Scientist: The target is an ASCH domain-containing protein from Tupanvirus.

Target sequence: MKIWEKSIQNPSETPWADWIICGKKIWEGRLYRDDWTNVRVGDIIIFKYDNNNKNFKVVVTDLKYFIDFGEAFNTLGMGLVPVEGISVEDVVTFYKKYYSEADTIKYGVVAVGVKLL

Starting minibinder: MTLEELDAALDRLEEIIDNTGEEEEDRRHLERALAEAFERRDAARDGGGEERARVTEEVREELRQIIRSINEANDERRARRAQ

Backbone model:
């Protein structure tokens, strides 16, 4: 069991951190690269946001793999992006703000199942 | 997808398979599928341009199937442990 420290974004349109904290979002999507290739079920992640002024902890409950965020959303739905009626095209657009299409093709996606501690 | 990107994707799946499914039969099945994908990638590397592109796209589709199988195996393992 390892403890990881990672950043997470919380913008008003897509409050990724708040969605995990309130329980609506149970899957955190990341590119399968760097430290994310070493995360294991049972590990703890400390997520920092708001310029590191806030944090919360999760336990990793699951790992699922996808070729891109569109397939991740088609499979995981609101557990990944808890917005009613959102299209997969809009979801992919949200993730393009953080990850280029080229990097997404190169690395693929890991959806990390999370439970608030 | 370039051949170099395909190589990186195959290496990624090998690592993922090593970290999934503790059942030897599940791991062996995934490892065999991956080994076949590596062999076809090697053949594409030796082939000419149009054949290389065709085989690369076929291996890409095999990657999608292997990924789906990995997720399914993990789901079955978790369901058994929950019982």
């Amino acid at each position: 069991m390892k403890i990881w420290e990672k950043s997470i974004q919380n913008p008003s349109e897509t409050p990724w951190a708040d969605w995990i904290i309130c329980g609506k979002k149970i899957w955190e999507g990341r590119l399968y690269r760097d430290d994310w290739t070493n995360v294991r079920v049972g590990d703890i992640i400390i997520f920092k946001y708001d310029n590191n002024n806030k944090n919360f902890k999760v336990v990793v409950t699951d790992l699922k793999y996808f070729i891109d965020f569109g397939e991740a959303f088609n499979t995981l739905g609101m557990g990944l992006v808890p917005v009613e009626g959102i299209s997969v095209e809009d979801v992919v657009t949200f993730y393009k703000k953080y990850y280029s299409e080229a990097d997404t093709i190169k690395y693929g996606v890991v959806a990390v199942g999370v439970k608030l501690l | 997808m370039t051949l170099e990107e395909l190589d990186a994707a195959l290496d990624r799946l090998e690592e993922i398979i090593d970290n999934t499914g503790e059942e030897e039969e599940d791991r062996r099945h995934l490892e065999r599928a991956l080994a076949e994908a590596f062999e076809r990638r090697d053949a594409a590397r030796d082939g000419g341009g149009e054949e290389r592109a065709r085989v690369t796209e076929e291996v890409r589709e095999e990657l999608r199937q292997i990924i789906r199988s990995i997720n399914e195996a993990n789901d079955e393992r978790r369901a058994r442990r929950a019982q």

Colleague: Every structure and outcome here comes from computer prediction, not laboratory measurement.

Scientist: What does changing binder asparagine 74 to tyrosine do?

Colleague: It is predicted to weaken binding. Asn74 grazes target Leu63 and Tyr65, while the ring only brushes Leu63. Binder Arg64 and Ile70 also lose packing, so the added bulk may unsettle helix 3.

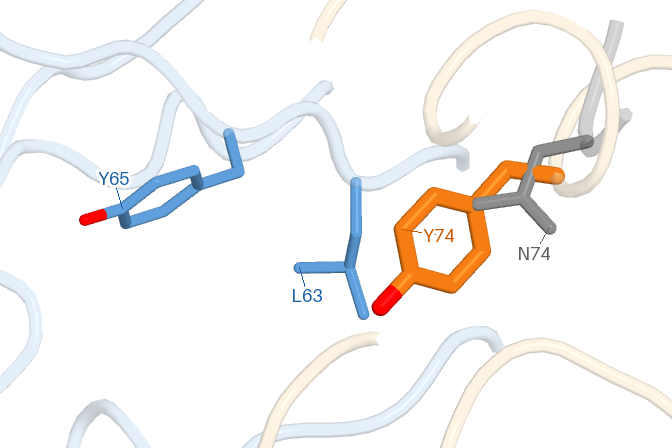
Asparagine 74 to tyrosine beside target Leu63 and Tyr65, with the old side chain gray, the new orange and target residues blue. Throughout, dashed lines are the polar contacts of just the one model drawn; some don't hold up in repeat predictions, and the text doesn't count them.

Scientist: And isoleucine 16 to arginine, in helix 1?

Colleague: Predicted affinity is far lower. Ile16 rests against target Tyr32 and Tyr65, whereas the variant cannot be placed reliably. A long, charged side chain probably suits that aromatic patch poorly.

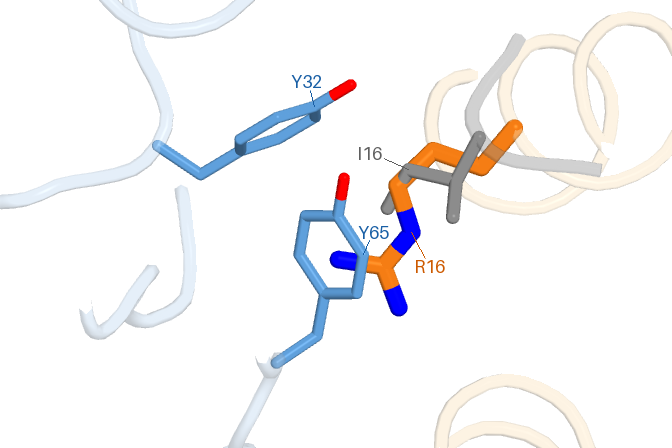
Isoleucine 16 to arginine, with target Tyr32 and Tyr65.

Scientist: What about binder isoleucine 67 to leucine, in helix 3?

Colleague: That is computed to be favorable, making this variant the incumbent. Leucine keeps the contacts with target Tyr65 and Ile67 and adds Phe66, perhaps because it branches farther from the backbone. Binder Met1 also meets target Ile105, and binder Arg68 gains a salt bridge to target Glu71.

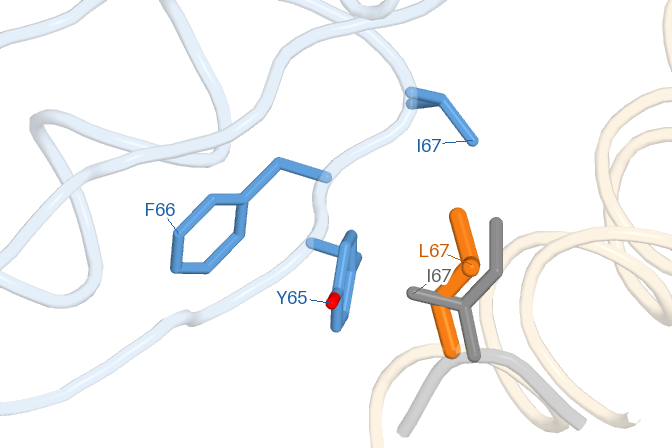
Binder isoleucine 67 to leucine, with target Tyr65, Phe66 and Ile67.

Scientist: Aspartate 75 to tryptophan, with arginine 78 to serine?

Colleague: The pair is expected to hurt. Binder Asp75 and Arg78 form salt bridges with target Lys64 and Asp62, respectively, and their replacements hardly reach that strand. Losing both bridges seems to outweigh new backbone hydrogen bonds nearby and relief of the repulsion between Asp75 and Asp62.

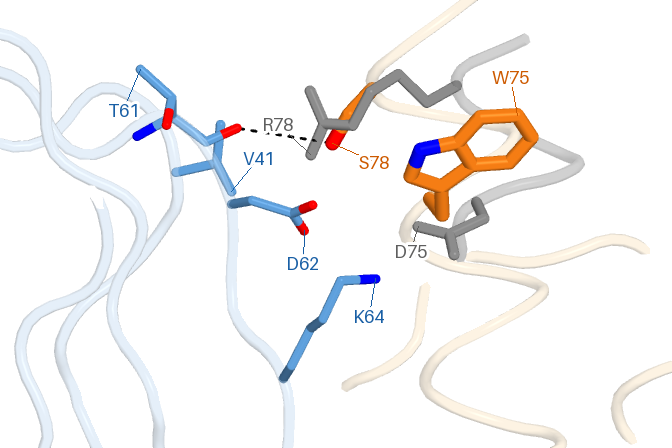
Aspartate 75 to tryptophan and arginine 78 to serine, with target Thr61, Asp62 and Lys64.

Scientist: How does arginine 68 to glutamine fare?

Colleague: It is predicted to be tolerated, with little change, so the incumbent stays. The salt bridge to target Glu71 disappears but seems dispensable, possibly because binder Arg64 also pairs with that glutamate.

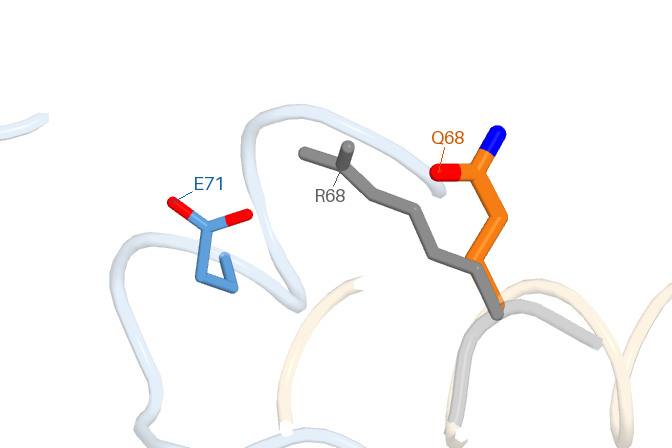
Arginine 68 to glutamine, with target Glu71.

Scientist: Take alanine 8 to proline, arginine 64 to glutamate, leucine 67 to lysine and aspartate 75 to serine together.

Colleague: They are predicted to be very damaging, and no dependable binding arrangement emerges. Proline could disrupt helix 1, glutamate could repel target Glu71, lysine alters the residue against target Tyr65, and serine cannot form the salt bridge to target Lys64. Their effects cannot be separated.

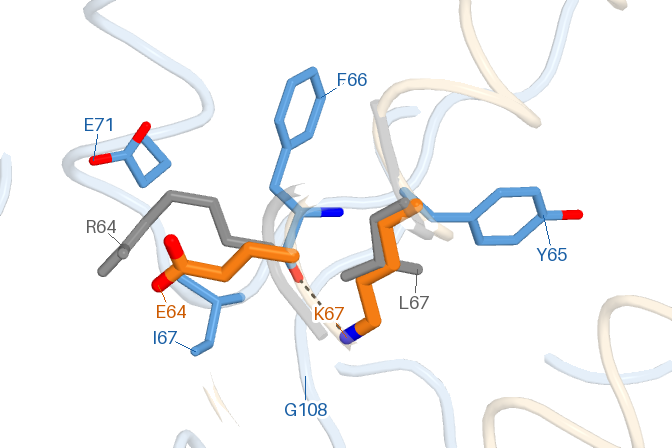
Leucine 67 to lysine and arginine 64 to glutamate, with target Tyr65, Phe66, Ile67 and Glu71.

Scientist: Arginine 12 to asparagine, plus arginine 27 to lysine?

Colleague: Predicted affinity is higher, and both are kept. Arg12 lies against target Tyr107; the shorter asparagine hydrogen-bonds to that residue's backbone and contacts target Tyr32. Binder Ala8 also settles against target Lys106. Position 27, in helix 2, makes no lasting contact, so position 12 is the likelier contributor.

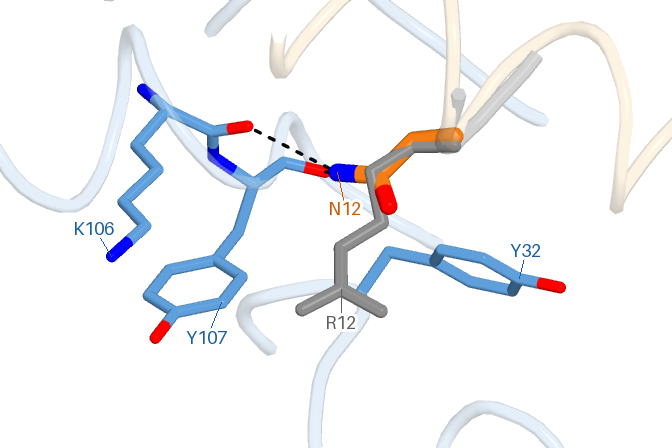
Arginine 12 to asparagine, with target Tyr32, Lys106 and Tyr107.

Scientist: What of arginine 68 to proline and arginine 78 to methionine?

Colleague: They are expected to hurt badly. The salt bridges to target Glu71 and Asp62 go, as does one between binder Arg60 and target Asp68. Since glutamine at 68 is tolerated, I suspect proline distorting helix 3, the lost charge at 78, or both.

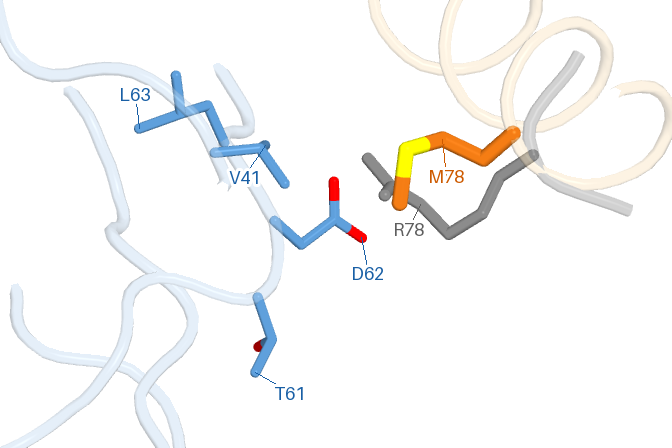
Arginine 78 to methionine, with target Thr61, Asp62 and Leu63.

Scientist: Now methionine 1 to leucine, glutamate 15 to leucine, isoleucine 16 to valine and glycine 47 to tyrosine?

Colleague: This set is predicted to strengthen binding and becomes the incumbent. Leu15 packs against target Tyr32 and Thr37, which glutamate only skims, and binder Asn19 gains a hydrogen bond to Tyr32. Leu1 and Val16 keep their predecessors' partners, while loop residue Tyr47 has none. Better nonpolar coverage of Tyr32 is a plausible cause, though no substitution is isolated.

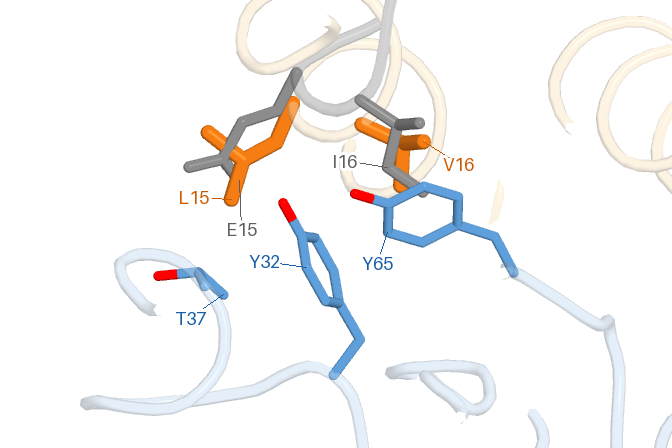
Isoleucine 16 to valine and glutamate 15 to leucine, with target Tyr32, Thr37 and Tyr65.

Scientist: And asparagine 71 to valine?

Colleague: Predicted affinity falls sharply, and the binder's placement becomes uncertain. Asn71 lies against target Lys64 and hydrogen-bonds to the backbone of target Tyr65. Valine's side chain cannot make that bond, which suggests the amide is an anchor.

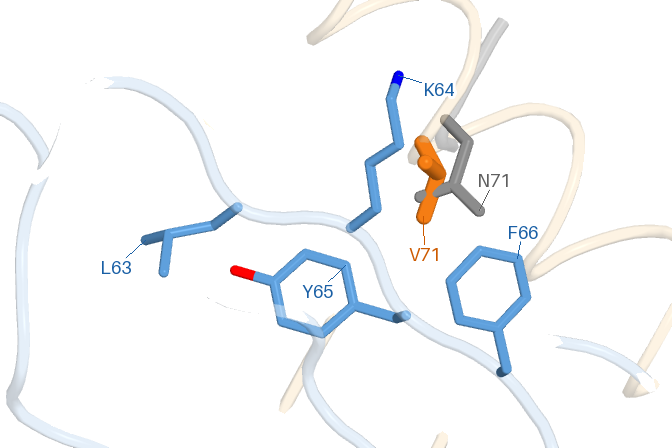
Asparagine 71 to valine, laid onto the incumbent's pose, with target Lys64 and Tyr65.

Scientist: Suppose we combine asparagine 12 to arginine, valine 16 to isoleucine, isoleucine 66 to phenylalanine and isoleucine 70 to valine.

Colleague: That is computed to be highly unfavorable. Position 12 still touches target Tyr107 but loses the hydrogen bond to its backbone. Positions 16 and 70 keep their tyrosine partners, and 66 has no stable target contact. The lost bond may contribute, but hardly explains so large a drop.

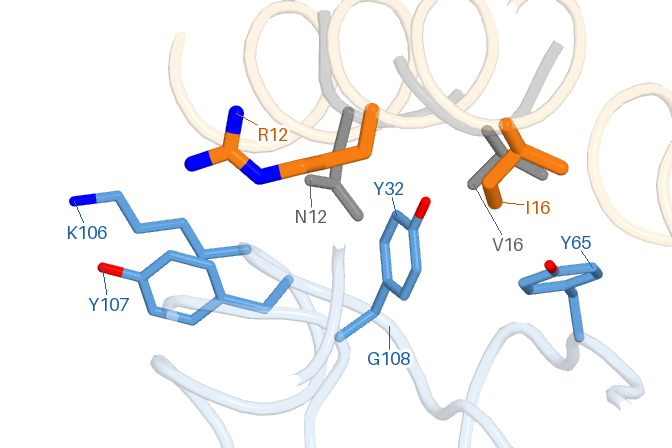
Asparagine 12 to arginine and valine 16 to isoleucine, with target Tyr32, Tyr65 and Tyr107.

Scientist: Glutamate 14 to glutamine, with leucine 67 to lysine?

Colleague: These are predicted to be advantageous, and both carry forward. Lys67 gives up contact with target Ile67 but still lies along Tyr65 and Phe66, adding a hydrogen bond to Phe66's backbone. Binder Asn12 gains one to target Tyr32's backbone, while position 14 stays off the interface. Lysine's nonpolar stem and polar tip may both be useful, so its earlier poor showing probably reflects the accompanying substitutions.

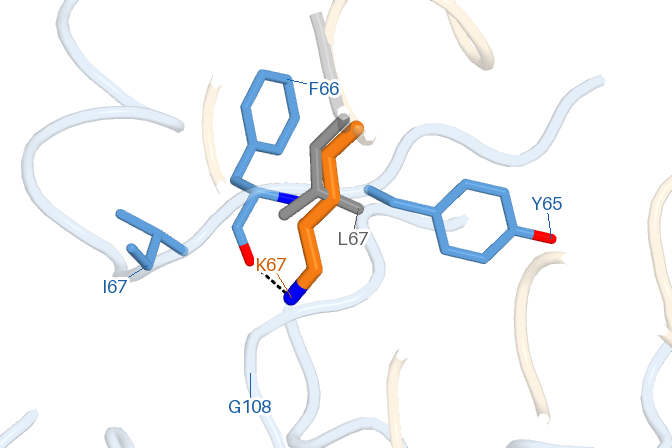
Leucine 67 to lysine, with target Tyr65, Phe66 and Ile67.

Scientist: Does glutamate 57 to arginine matter?

Colleague: Predicted binding is essentially unchanged, and the incumbent stands. Neither side chain engages the target consistently from this spot on helix 3.

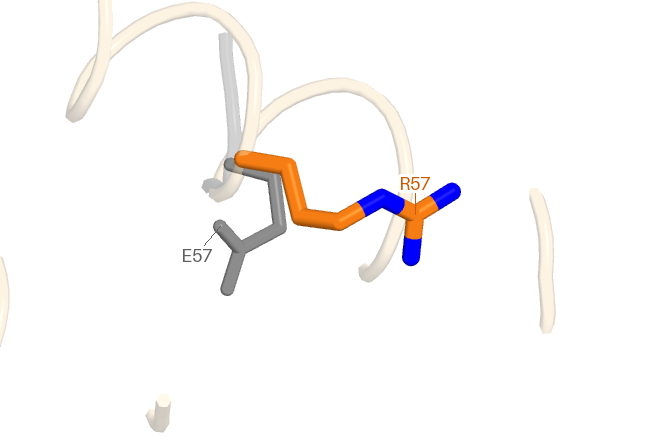
Glutamate 57 to arginine, with no target residue near enough to draw.

Scientist: What about valine 16 to alanine and arginine 78 to histidine?

Colleague: They are predicted to weaken binding greatly. Ala16 still touches target Tyr32 and Tyr65 and adds a backbone hydrogen bond to Tyr32, but binder Asn19 loses its bond to that tyrosine. His78 reaches target Asp62 without a salt bridge. Reduced bulk at 16 or lost charge at 78 could be responsible.

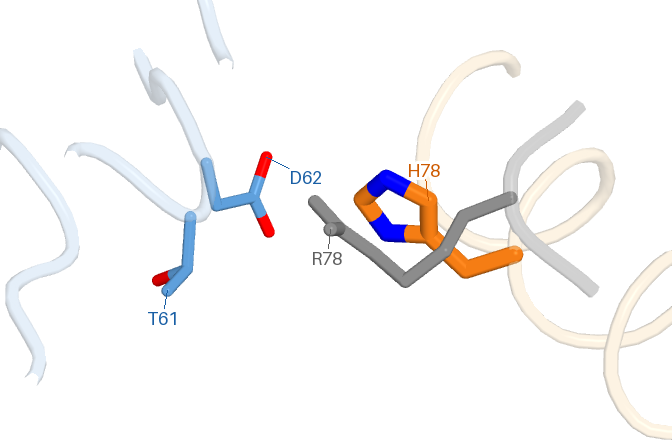
Arginine 78 to histidine, with target Thr61 and Asp62.

Scientist: Glutamate 5 to proline, alongside isoleucine 70 to threonine?

Colleague: Predicted affinity is much lower. Pro5 has only a glancing contact with target Ile105, where glutamate packs, and binder Asn12 stops packing against target Tyr107. Thr70 still meets target Tyr65 but is more polar. Proline may disturb helix 1, though either substitution could matter.

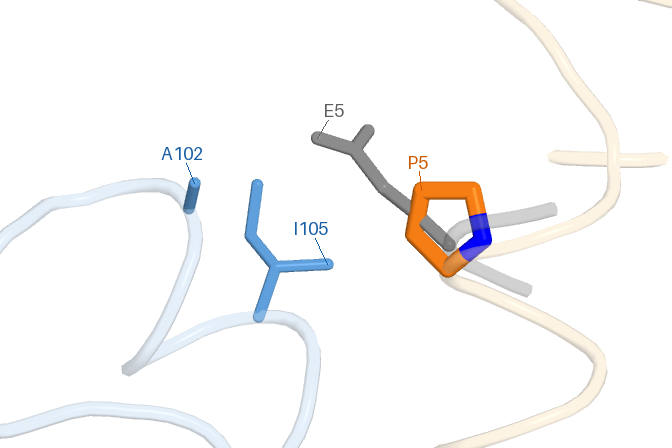
Glutamate 5 to proline, with target Ala102 and Ile105.

Scientist: And glutamate 5 to lysine with alanine 9 to leucine?

Colleague: The combination is expected to hurt severely. Both new side chains contact target Ile105, which Ala9 only brushes, yet binder Asn12 loses its bond to target Tyr32's backbone. Leucine may displace helix 1, or lysine may be unwelcome near target Lys106; the contacts leave this unresolved.

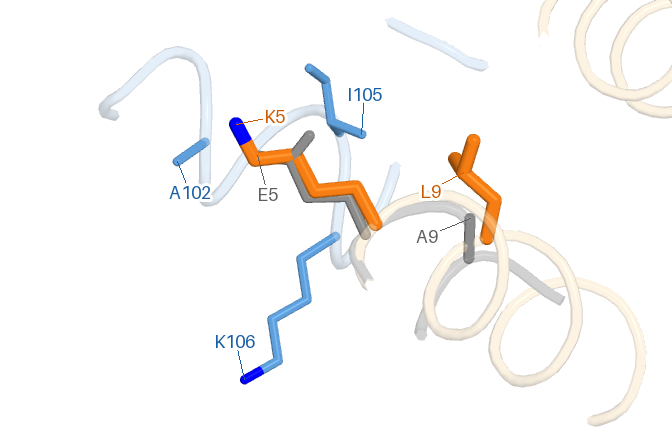
Glutamate 5 to lysine and alanine 9 to leucine, with target Ala102, Ile105 and Lys106.

Scientist: Which design comes out best overall?

Colleague: The incumbent that introduces Gln14 and Lys67, which also carries Leu1, Asn12, Leu15, Val16, Lys27 and Tyr47. Its interface is confidently modelled, and its predicted affinity is far above the starting design's.

Final sequence: LTLEELDAALDNLQLVIDNTGEEEEDKRHLERALAEAFERRDAARDYGGEERARVTEEVREELRQIKRSINEANDERRARRAQ

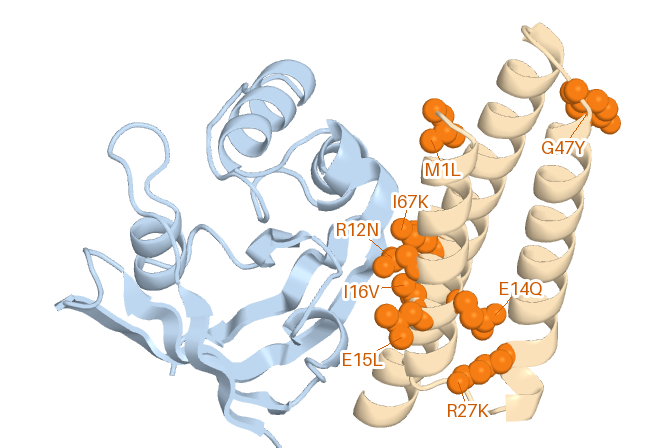
The final complex, with the target pale blue, the binder pale orange and side chains differing from the start as orange spheres.

Scientist: So what does this target want from a binder?

Colleague: The predictions favor moderately sized nonpolar side chains at binder positions 15, 16 and 70, covering target Tyr32 and Tyr65. Around them, they favor hydrogen bonding to the target's backbone, through Asn12, Asn19, Lys67 and especially Asn71. Binder Arg60, Arg64, Asp75 and Arg78 supply complementary charges for target Asp68, Glu71, Lys64 and Asp62, respectively, while binder Glu5 and Ala8 rest against target Ile105 and Lys106.

The clearest things to avoid are arginine at 16, valine at 71 and tyrosine at 74. Helix prolines, replacing Arg78, and lysine at 5 with leucine at 9 also look unfavorable, though that evidence comes only from combined substitutions.